# Antibody variants against a Caldivirga cyclophilin TM1367-like domain-containing protein

Target (residues written without a prefix): MNVQSKAVVLKFQNGEVVVRLDMARSPITATRLLNALPVSTPFTRIGSLITIPLDLGSLPETFEVKARRGELCYRPNTKQLILATEDTQIGTRINPLGIVVSNIDLLDSIKPGIVTIIPVNIEGKAS

Starting antibody Fv (heavy chain H:, light chain L:, each numbered sequentially): VH: EVTLKESGPALVKPTQTLTLTCTFSGFSLSTEFVLVGWIRQPPGKALEWLANILTNVDEYYNPSLKNRLTISKDTSKNQVVLTMTNMDPVDTATYYCARLGSGTYAVWGQGTMVTVSS VL: DIQMTQSPSSLSASVGDRVTITCLASEDIRYSLAWYQQKPGKAPKLLILAADNLESGVPSRFSGSGSGTDYTLTISSLQPEDFATYYCQQQDFGLSTFGGGTKVEIK

Backbone model:
């Protein structure tokens, strides 16, 4: 059986990244994310976090309070997707969704603007 | 309180297909969005993961065994079913089902021993 | 496939000892690591999730640490009820892997 992984593409002004979703970490939030797509929305950057307003209605699903570079998470208390551009202590509970698997260096040059988020499937491989 | 219980045959002959059922009490698979996994343990040996399931199109298998495994949810019966084909004596083990949340198995069944012999 | 190398495979210790068990992942698993305790004839019991978060009801003498590929379970002062086999486990994109286990025996 060929393995297909669920993913999202985040399209920024200066390029795009692919985020492979890990449905086992925050399954309710990940499913709600996929059901809300596609979207285009303004986003900003606050320190090491790309912050994307999107209310998924999810409660905290994990005890995680740390995000790794390239990790996409949902932050319930602010109703945002967050994409960490470096290893970051968030300090409140987050719902991890997935990791950037392409073009991760783009994160260093992303500036506030519009992001378009599109669901895709990608060929699975060991990460 | 959430509980899981494994059921299935205690004895299987080589080449036969094993079917195991995990039955949930204390929550509903039809209204709650959870992952369920199967893990086995040969006597005196380490735990070995077999499969996880979120939906009947979101199934995850141990790559070394995936041609032998099928996992499914039957939400109307509040059950998860594991099928393993072409059983061999090396497959003799205790089989556990467990609920996966936050990437971990916090709730386990008691396990069911399956012996594969002539 | 992510491989988990757990060490040691067994150890002998006395009540009151500090015990350290390690798991090495073949690639970065992003804190997605759990530790379990298993006593003979019983299902495993979750001790630690997300590398360093104690499960409810687990004694504070248990602690977890690590990141990336290297993870550690520590028992700060071993008690008689802690003689058991311990397993690490990771999950990555729906695929789970257990370590080989560490049997902690009374000296």
């Amino acid at each position: 059986m060929n393995v297909q992984s669920k993913a999202v593409v985040l399209k920024f002004q200066n390029g795009e990244v692919v985020v492979r979703l890990d449905m086992a970490r925050s399954p309710i939030t990940a499913t709600r994310l996929l059901n809300a797509l596609p979207v285009s929305t303004p986003f900003t950057r606050i320190g090491s976090l790309i912050t994307i307003p999107l209310d998924l209605g999810s409660l905290p699903e994990t005890f995680e309070v740390k995000a790794r570079r390239g990790e996409l998470c949902y932050r319930p208390n602010t109703k945002q997707l967050i994409l960490a551009t470096e290893d970051t202590q968030i300090g409140t509970r987050i719902n991890p969704l997935g990791i950037v698997v392409s073009n991760i260096d783009l994160l260093d040059s992303i500036k506030p603007g519009i992001v378009t988020i599109i669901p895709v499937n990608i060929e699975g491989k060991a990460s | 309180e959430v509980t899981l219980k494994e059921s299935g045959p205690a004895l299987v002959k080589p080449t036969q297909t094993l079917t195991l059922t995990c039955t949930f009490s204390g929550f509903s698979l039809s209204t709650e969005f959870v992952l369920v996994g199967w893990i086995r343990q040969p006597p005196g040996k380490a735990l070995e993961w077999l499969a996880n399931i979120l939906t009947n199109v979101d199934e995850y298998y141990n790559p070394s065994l995936k041609n032998r495994l099928t996992i499914s949810k039957d939400t109307s019966k509040n059950q998860v079913v594991l099928t393993m084909t072409n059983m061999d004596p090396v497959d003799t083990a205790t089989y556990y089902c467990a609920r996966l949340g936050s990437g971990t198995y916090a709730v386990w069944g008691q396990g069911t021993m399956v012996t594969v012999s002539s | 496939d992510i491989q988990m190398t757990q060490s040691p495979s067994s150890l002998s210790a006395s009540v009151g000892d500090r015990v350290t068990i390690t798991c090495l992942a073949s690639e970065d698993i992003r804190y997605s690591l759990a530790w379990y305790q298993q006593k003979p004839g019983k299902a495993p019991k979750l001790l630690i999730l997300a590398a360093d978060n104690l499960e409810s009801g687990v004694p504070s003498r248990f602690s977890g640490s690590g990141s990336g590929t290297d993870y550690t379970l520590t028992i700060s002062s071993l008690q008689p009820e802690d003689f058991a086999t311990y397993y690490c486990q990771q999950q990555d994109f729906g695929l789970s892997t257990f370590g080989g286990g560490t049997k902690v025996e009374i000296k």

Every structure and binding effect described here is a computational prediction, not a measurement.

## The heavy-chain loops near M23 and A24

Trial 1. With the starting design as the reference, what does H:L100Q in CDR-H3 do?

Result: It is disfavored by the calculation. The leucine only grazes A24, and the glutamine variant cannot be placed reliably on the target, so the contacts offer little explanation.

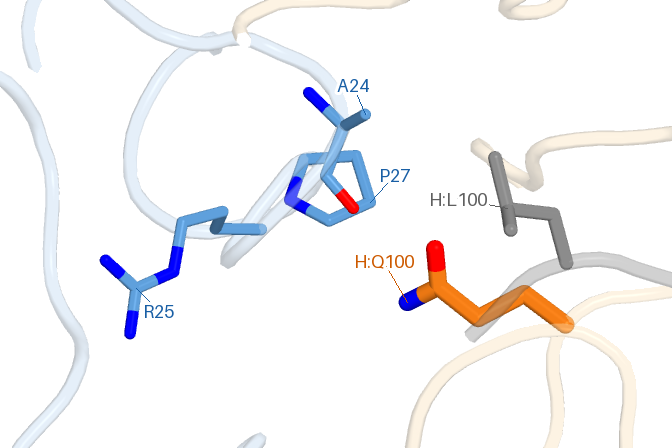
H:L100Q overlaid on the reference pose near A24, R25 and P27, with the old side chain gray, the new one orange and target residues blue. The close-ups each come from a single predicted structure, whose polar contacts are dashed; the text goes by what most predictions agree on, which may be fewer bonds.

Trial 2. How does H:L54W in CDR-H2 fare?

Result: It comes out behind in the prediction. The leucine rests against M23 and the helix residue P27, whereas tryptophan leaves the binding mode uncertain. Its double ring may be too bulky here.

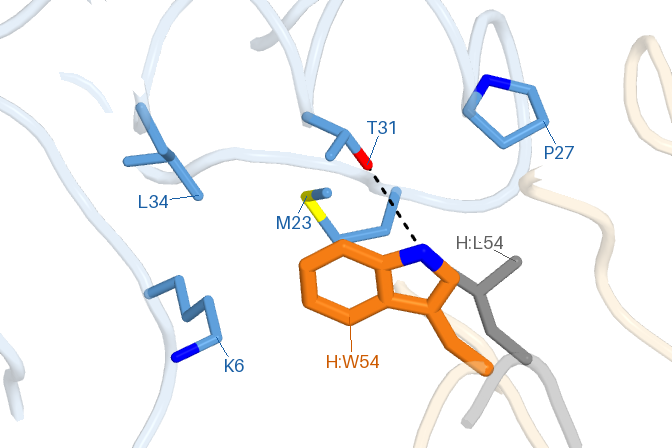
H:L54W with target residues including M23, P27 and T31.

## The light-chain contacts and CDR-H2

Trial 3. What follows from L:R30K in CDR-L1?

Result: The predicted effect is negative. The arginine lies against I99, close to the like-charged R25, and no dependable complex emerges with lysine. Positive charge alone apparently cannot replace the arginine.

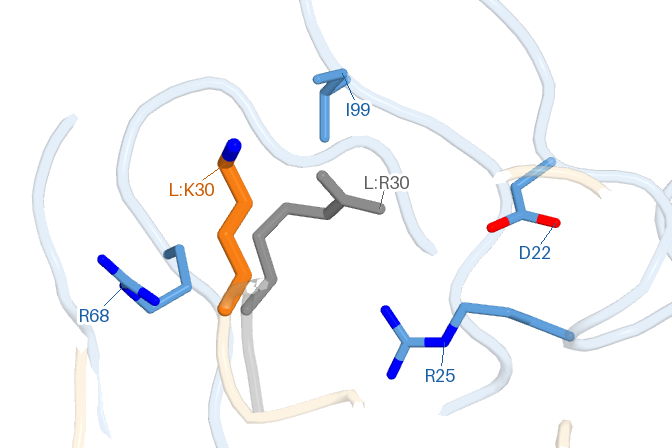
L:R30K overlaid on the reference pose near D22, R25, R68 and I99.

Trial 4. What happens when L:F93Y adds a hydroxyl in CDR-L3?

Result: The variant underperforms in silico. The phenylalanine contacts R20, L21, D22 and I99, and its backbone hydrogen-bonds to D22. A hydroxyl may suit this partly nonpolar patch poorly, though the variant's placement is unresolved.

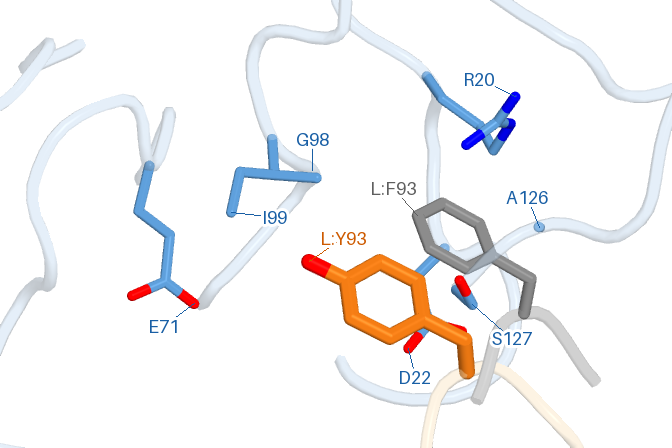
L:F93Y with target residues including R20, D22 and I99.

Trial 5. How does H:Y60V/L:N53V compare with the reference?

Result: The calculation disfavors the pair. H:Y60 brushes M23 and L:N53 leans on F63, while the valines' contacts cannot be assigned. Either mutation could be responsible.

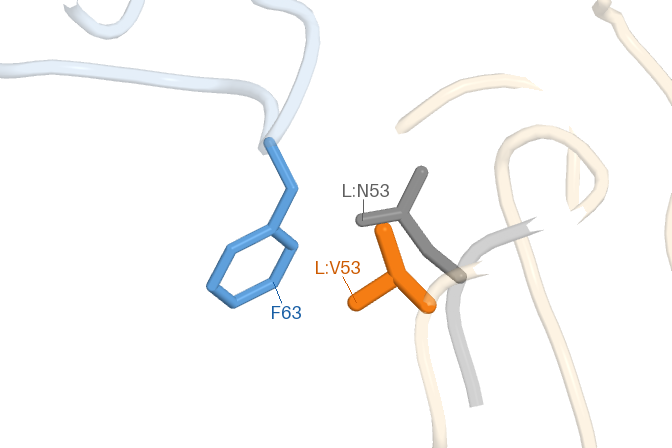
L:N53V beside F63.

Trial 6. What is the effect of L:R30N/L:G94M?

Result: This pair falls behind in the prediction, so the starting design remains the reference. It shortens the side chain touching I99 and adds bulk where glycine skims D22 and A24. No reliable arrangement is found, and the two effects cannot be separated.

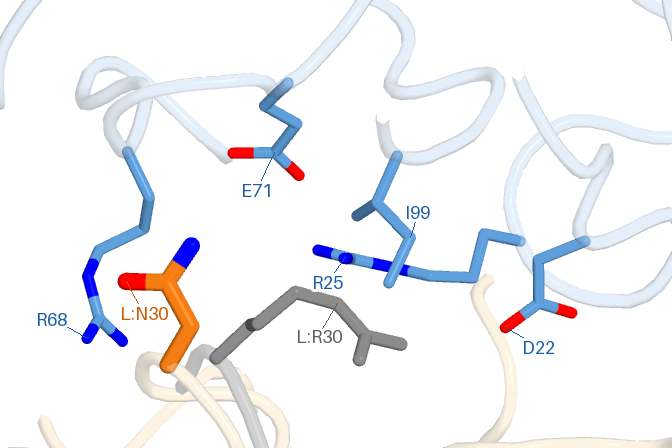
L:R30N overlaid on the reference pose near R25, E71 and I99.

## CDR-H1 and the target helix

Trial 7. Where does H:F33I rank?

Result: It comes out far ahead in the prediction and becomes the reference. Both side chains contact T31, but compact, branched isoleucine may sit more easily against the helix. Elsewhere, L:R30 gains a salt bridge with E71 and a backbone hydrogen bond to R25, while H:L35 leaves P27 and H:D58 loses its salt bridge with K6. These distant changes suggest that the whole antibody settles differently.

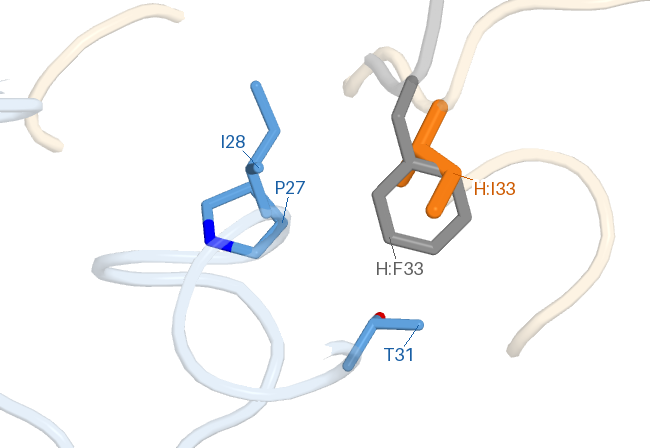
H:F33I beside P27, I28 and T31.

## The CDR3 loops

Trial 8. With H:F33I in place, what does L:F93H do?

Result: The predicted effect is strongly negative. The phenylalanine's packing against R20, L21, D22 and I99 gives way to an ill-defined complex. Histidine keeps a ring, but probably one too small or polar for this patch.

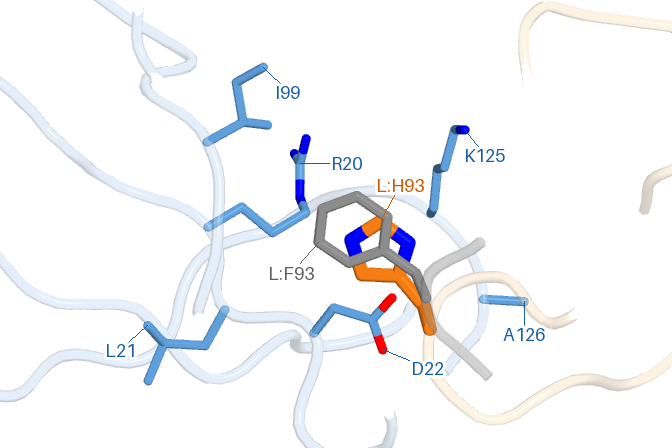
L:F93H with target residues including R20, L21, D22 and I99.

Trial 9. How does H:L100S fare?

Result: It is favored by the calculation and joins H:F33I in the reference. In this background, neither leucine nor serine touches the target consistently, so contacts do not explain the gain. Polarity alone is a doubtful reason, since glutamine fell behind in the starting background.

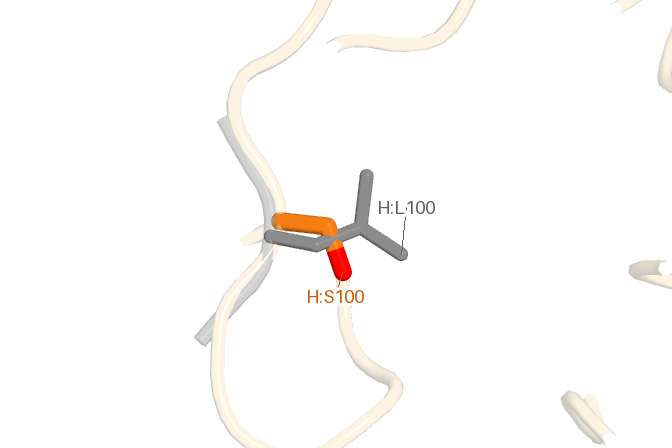
H:L100S, with no target residue close enough to be drawn.

Trial 10. What comes of L:G94F?

Result: It underperforms by a wide margin in silico. The glycine lies just within reach of D22 and A24, and the variant finds no clear position on the target. There may be little room for a side chain, which would also fit the earlier pair containing L:G94M.

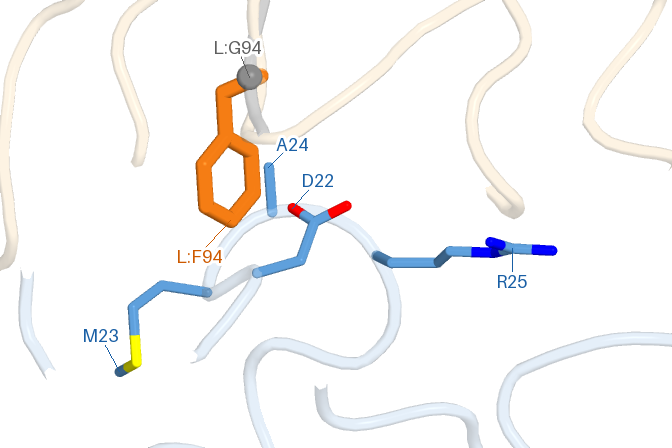
L:G94F overlaid on the reference pose near D22, M23, A24 and R25.

## Around M23, R25 and I99

Trial 11. What does H:D58Y/L:S32D do?

Result: The pair is disfavored by the calculation. H:D58 has no lasting contact, whereas the tyrosine reaches M23. L:S32 grazes R25 and E64, whereas the aspartate forms a salt bridge with R25. H:I33 also gains I28 and L:D92 pairs with K125, while L:R30 loses its packing against E71. These mostly attractive changes do not explain the outcome, and neither mutation can be singled out.

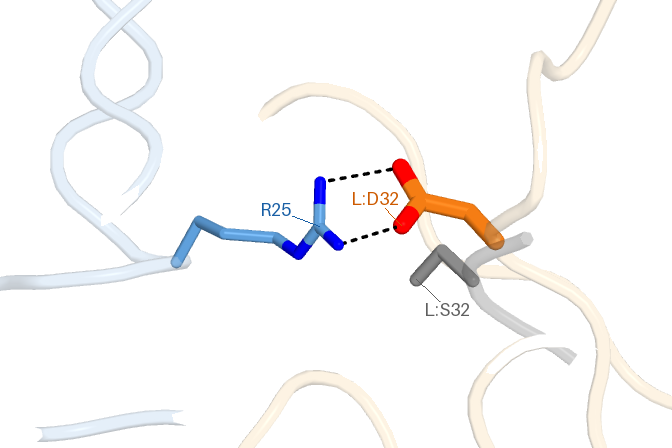
L:S32D beside R25.

Trial 12. How does L:F93Y fare on the present reference?

Result: It lands far behind in the prediction. Tyrosine keeps the contacts with R20, L21 and D22, hydrogen-bonds to the R20 backbone and reaches K125, but loses I99. L:D92 gains a salt bridge with K125, while L:R30 loses its hold on E71 and its hydrogen bond to R25. Satisfying the hydroxyl may draw the light chain away from more useful contacts.

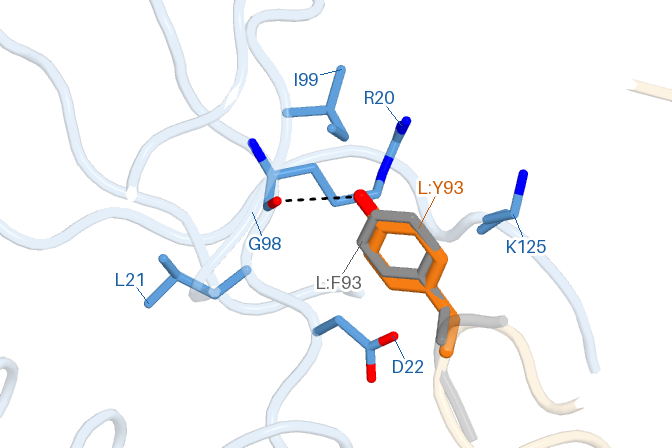
L:F93Y with target residues including R20, I99 and K125.

Trial 13. What is the effect of the charge reversal L:R30E?

Result: The calculation strongly disfavors it. Although close to the positive R25, the arginine lies against R68, E71 and I99 and forms a salt bridge with E71. Glutamate would plausibly turn that attraction into repulsion, but the variant's structure is too uncertain to confirm this.

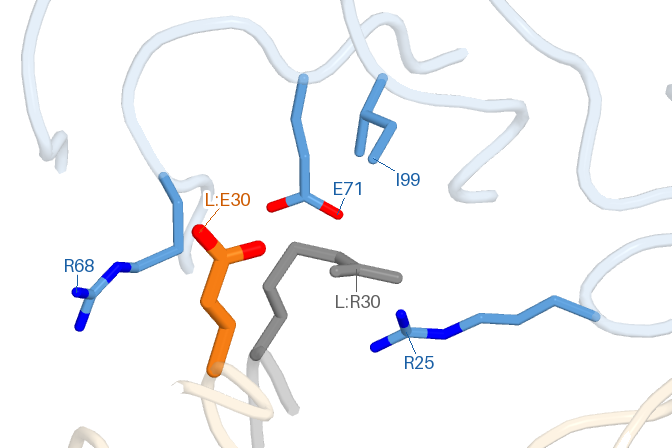
L:R30E overlaid on the reference pose near R25, R68, E71 and I99.

Trial 14. Where does L:Y31I/L:F93I rank?

Result: It underperforms heavily in silico. The pair removes both the ring against K66 and R68 and the ring on the patch around L21 and I99, leaving no trustworthy placement. The other L:F93 variants make that position a suspect, but L:Y31I may contribute.

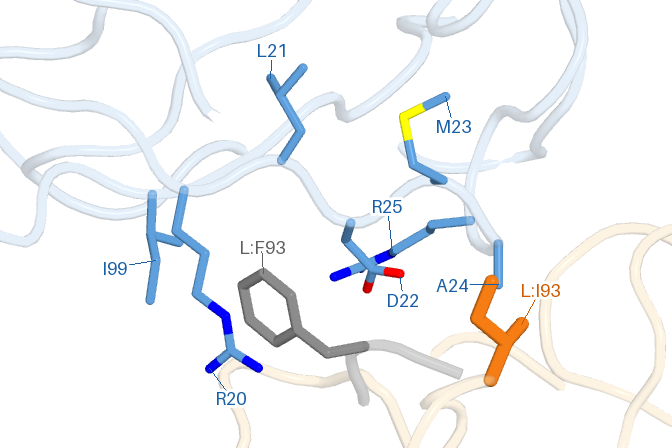
L:F93I overlaid on the reference pose near R20, L21, D22 and I99.

Trial 15. What follows from H:V57I/L:I29F?

Result: The predicted effect is positive, and both mutations enter the reference. H:I57 contacts M23 as the valine does, with an extra carbon to offer. L:I29 only brushes R25, whereas L:F29 makes a backbone hydrogen bond to R68.

Nearby, L:Y31 gains packing against R25 and a hydrogen bond to E71. L:R30 moves away from the like charge of R25, giving up its hydrogen bond there and its contact with R68. H:Y60 also reaches A24. A rearranged CDR-L1 could account for the gain, but neither mutation is tested alone.

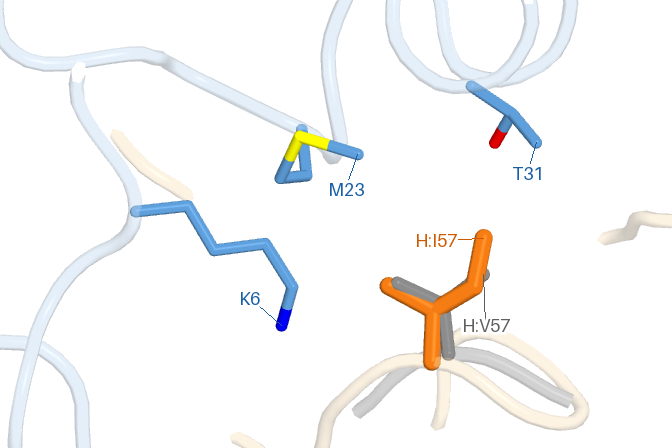
H:V57I with K6, M23 and T31.

## The whole interface

The best design carries H:F33I/H:V57I/H:L100S/L:I29F. It comes out far ahead of the start in the prediction, and its interface is modelled with confidence.

Final sequence: VH: EVTLKESGPALVKPTQTLTLTCTFSGFSLSTEIVLVGWIRQPPGKALEWLANILTNIDEYYNPSLKNRLTISKDTSKNQVVLTMTNMDPVDTATYYCARSGSGTYAVWGQGTMVTVSS VL: DIQMTQSPSSLSASVGDRVTITCLASEDFRYSLAWYQQKPGKAPKLLILAADNLESGVPSRFSGSGSGTDYTLTISSLQPEDFATYYCQQQDFGLSTFGGGTKVEIK

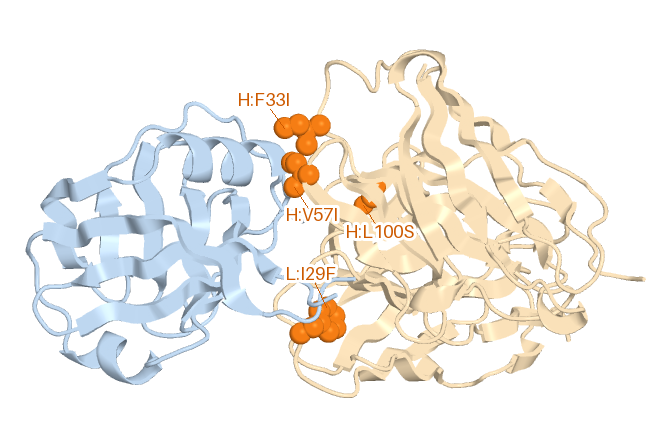
The final complex, with the target pale blue, the binder pale orange and side chains that differ from the start as orange spheres.

On the heavy chain, the predictions favor medium-sized aliphatic side chains against the target's helix and the loop before it: H:I33 on P27 and T31, H:L54 on M23 and P27, H:I57 on M23 and H:L35 on A24. The aromatic alternatives at H:33 and H:54 fall behind. Serine is preferred at H:100, for no reason evident in the contacts.

On the light chain, they favor phenylalanine at L:93 against R20, L21, D22 and I99, glycine at L:94 and arginine at L:30 beside I99. The final model also has L:D28 in a salt bridge with R68, the L:F29 backbone bonded to that same arginine, and L:Y31 spanning R25, E64, E71 and P96.

The predictions argue against tyrosine or histidine at L:93, bulk at L:94, and lysine or glutamate at L:30. They also caution against judging a mutation by an added hydrogen bond or salt bridge, since a variant can gain either and still come out behind.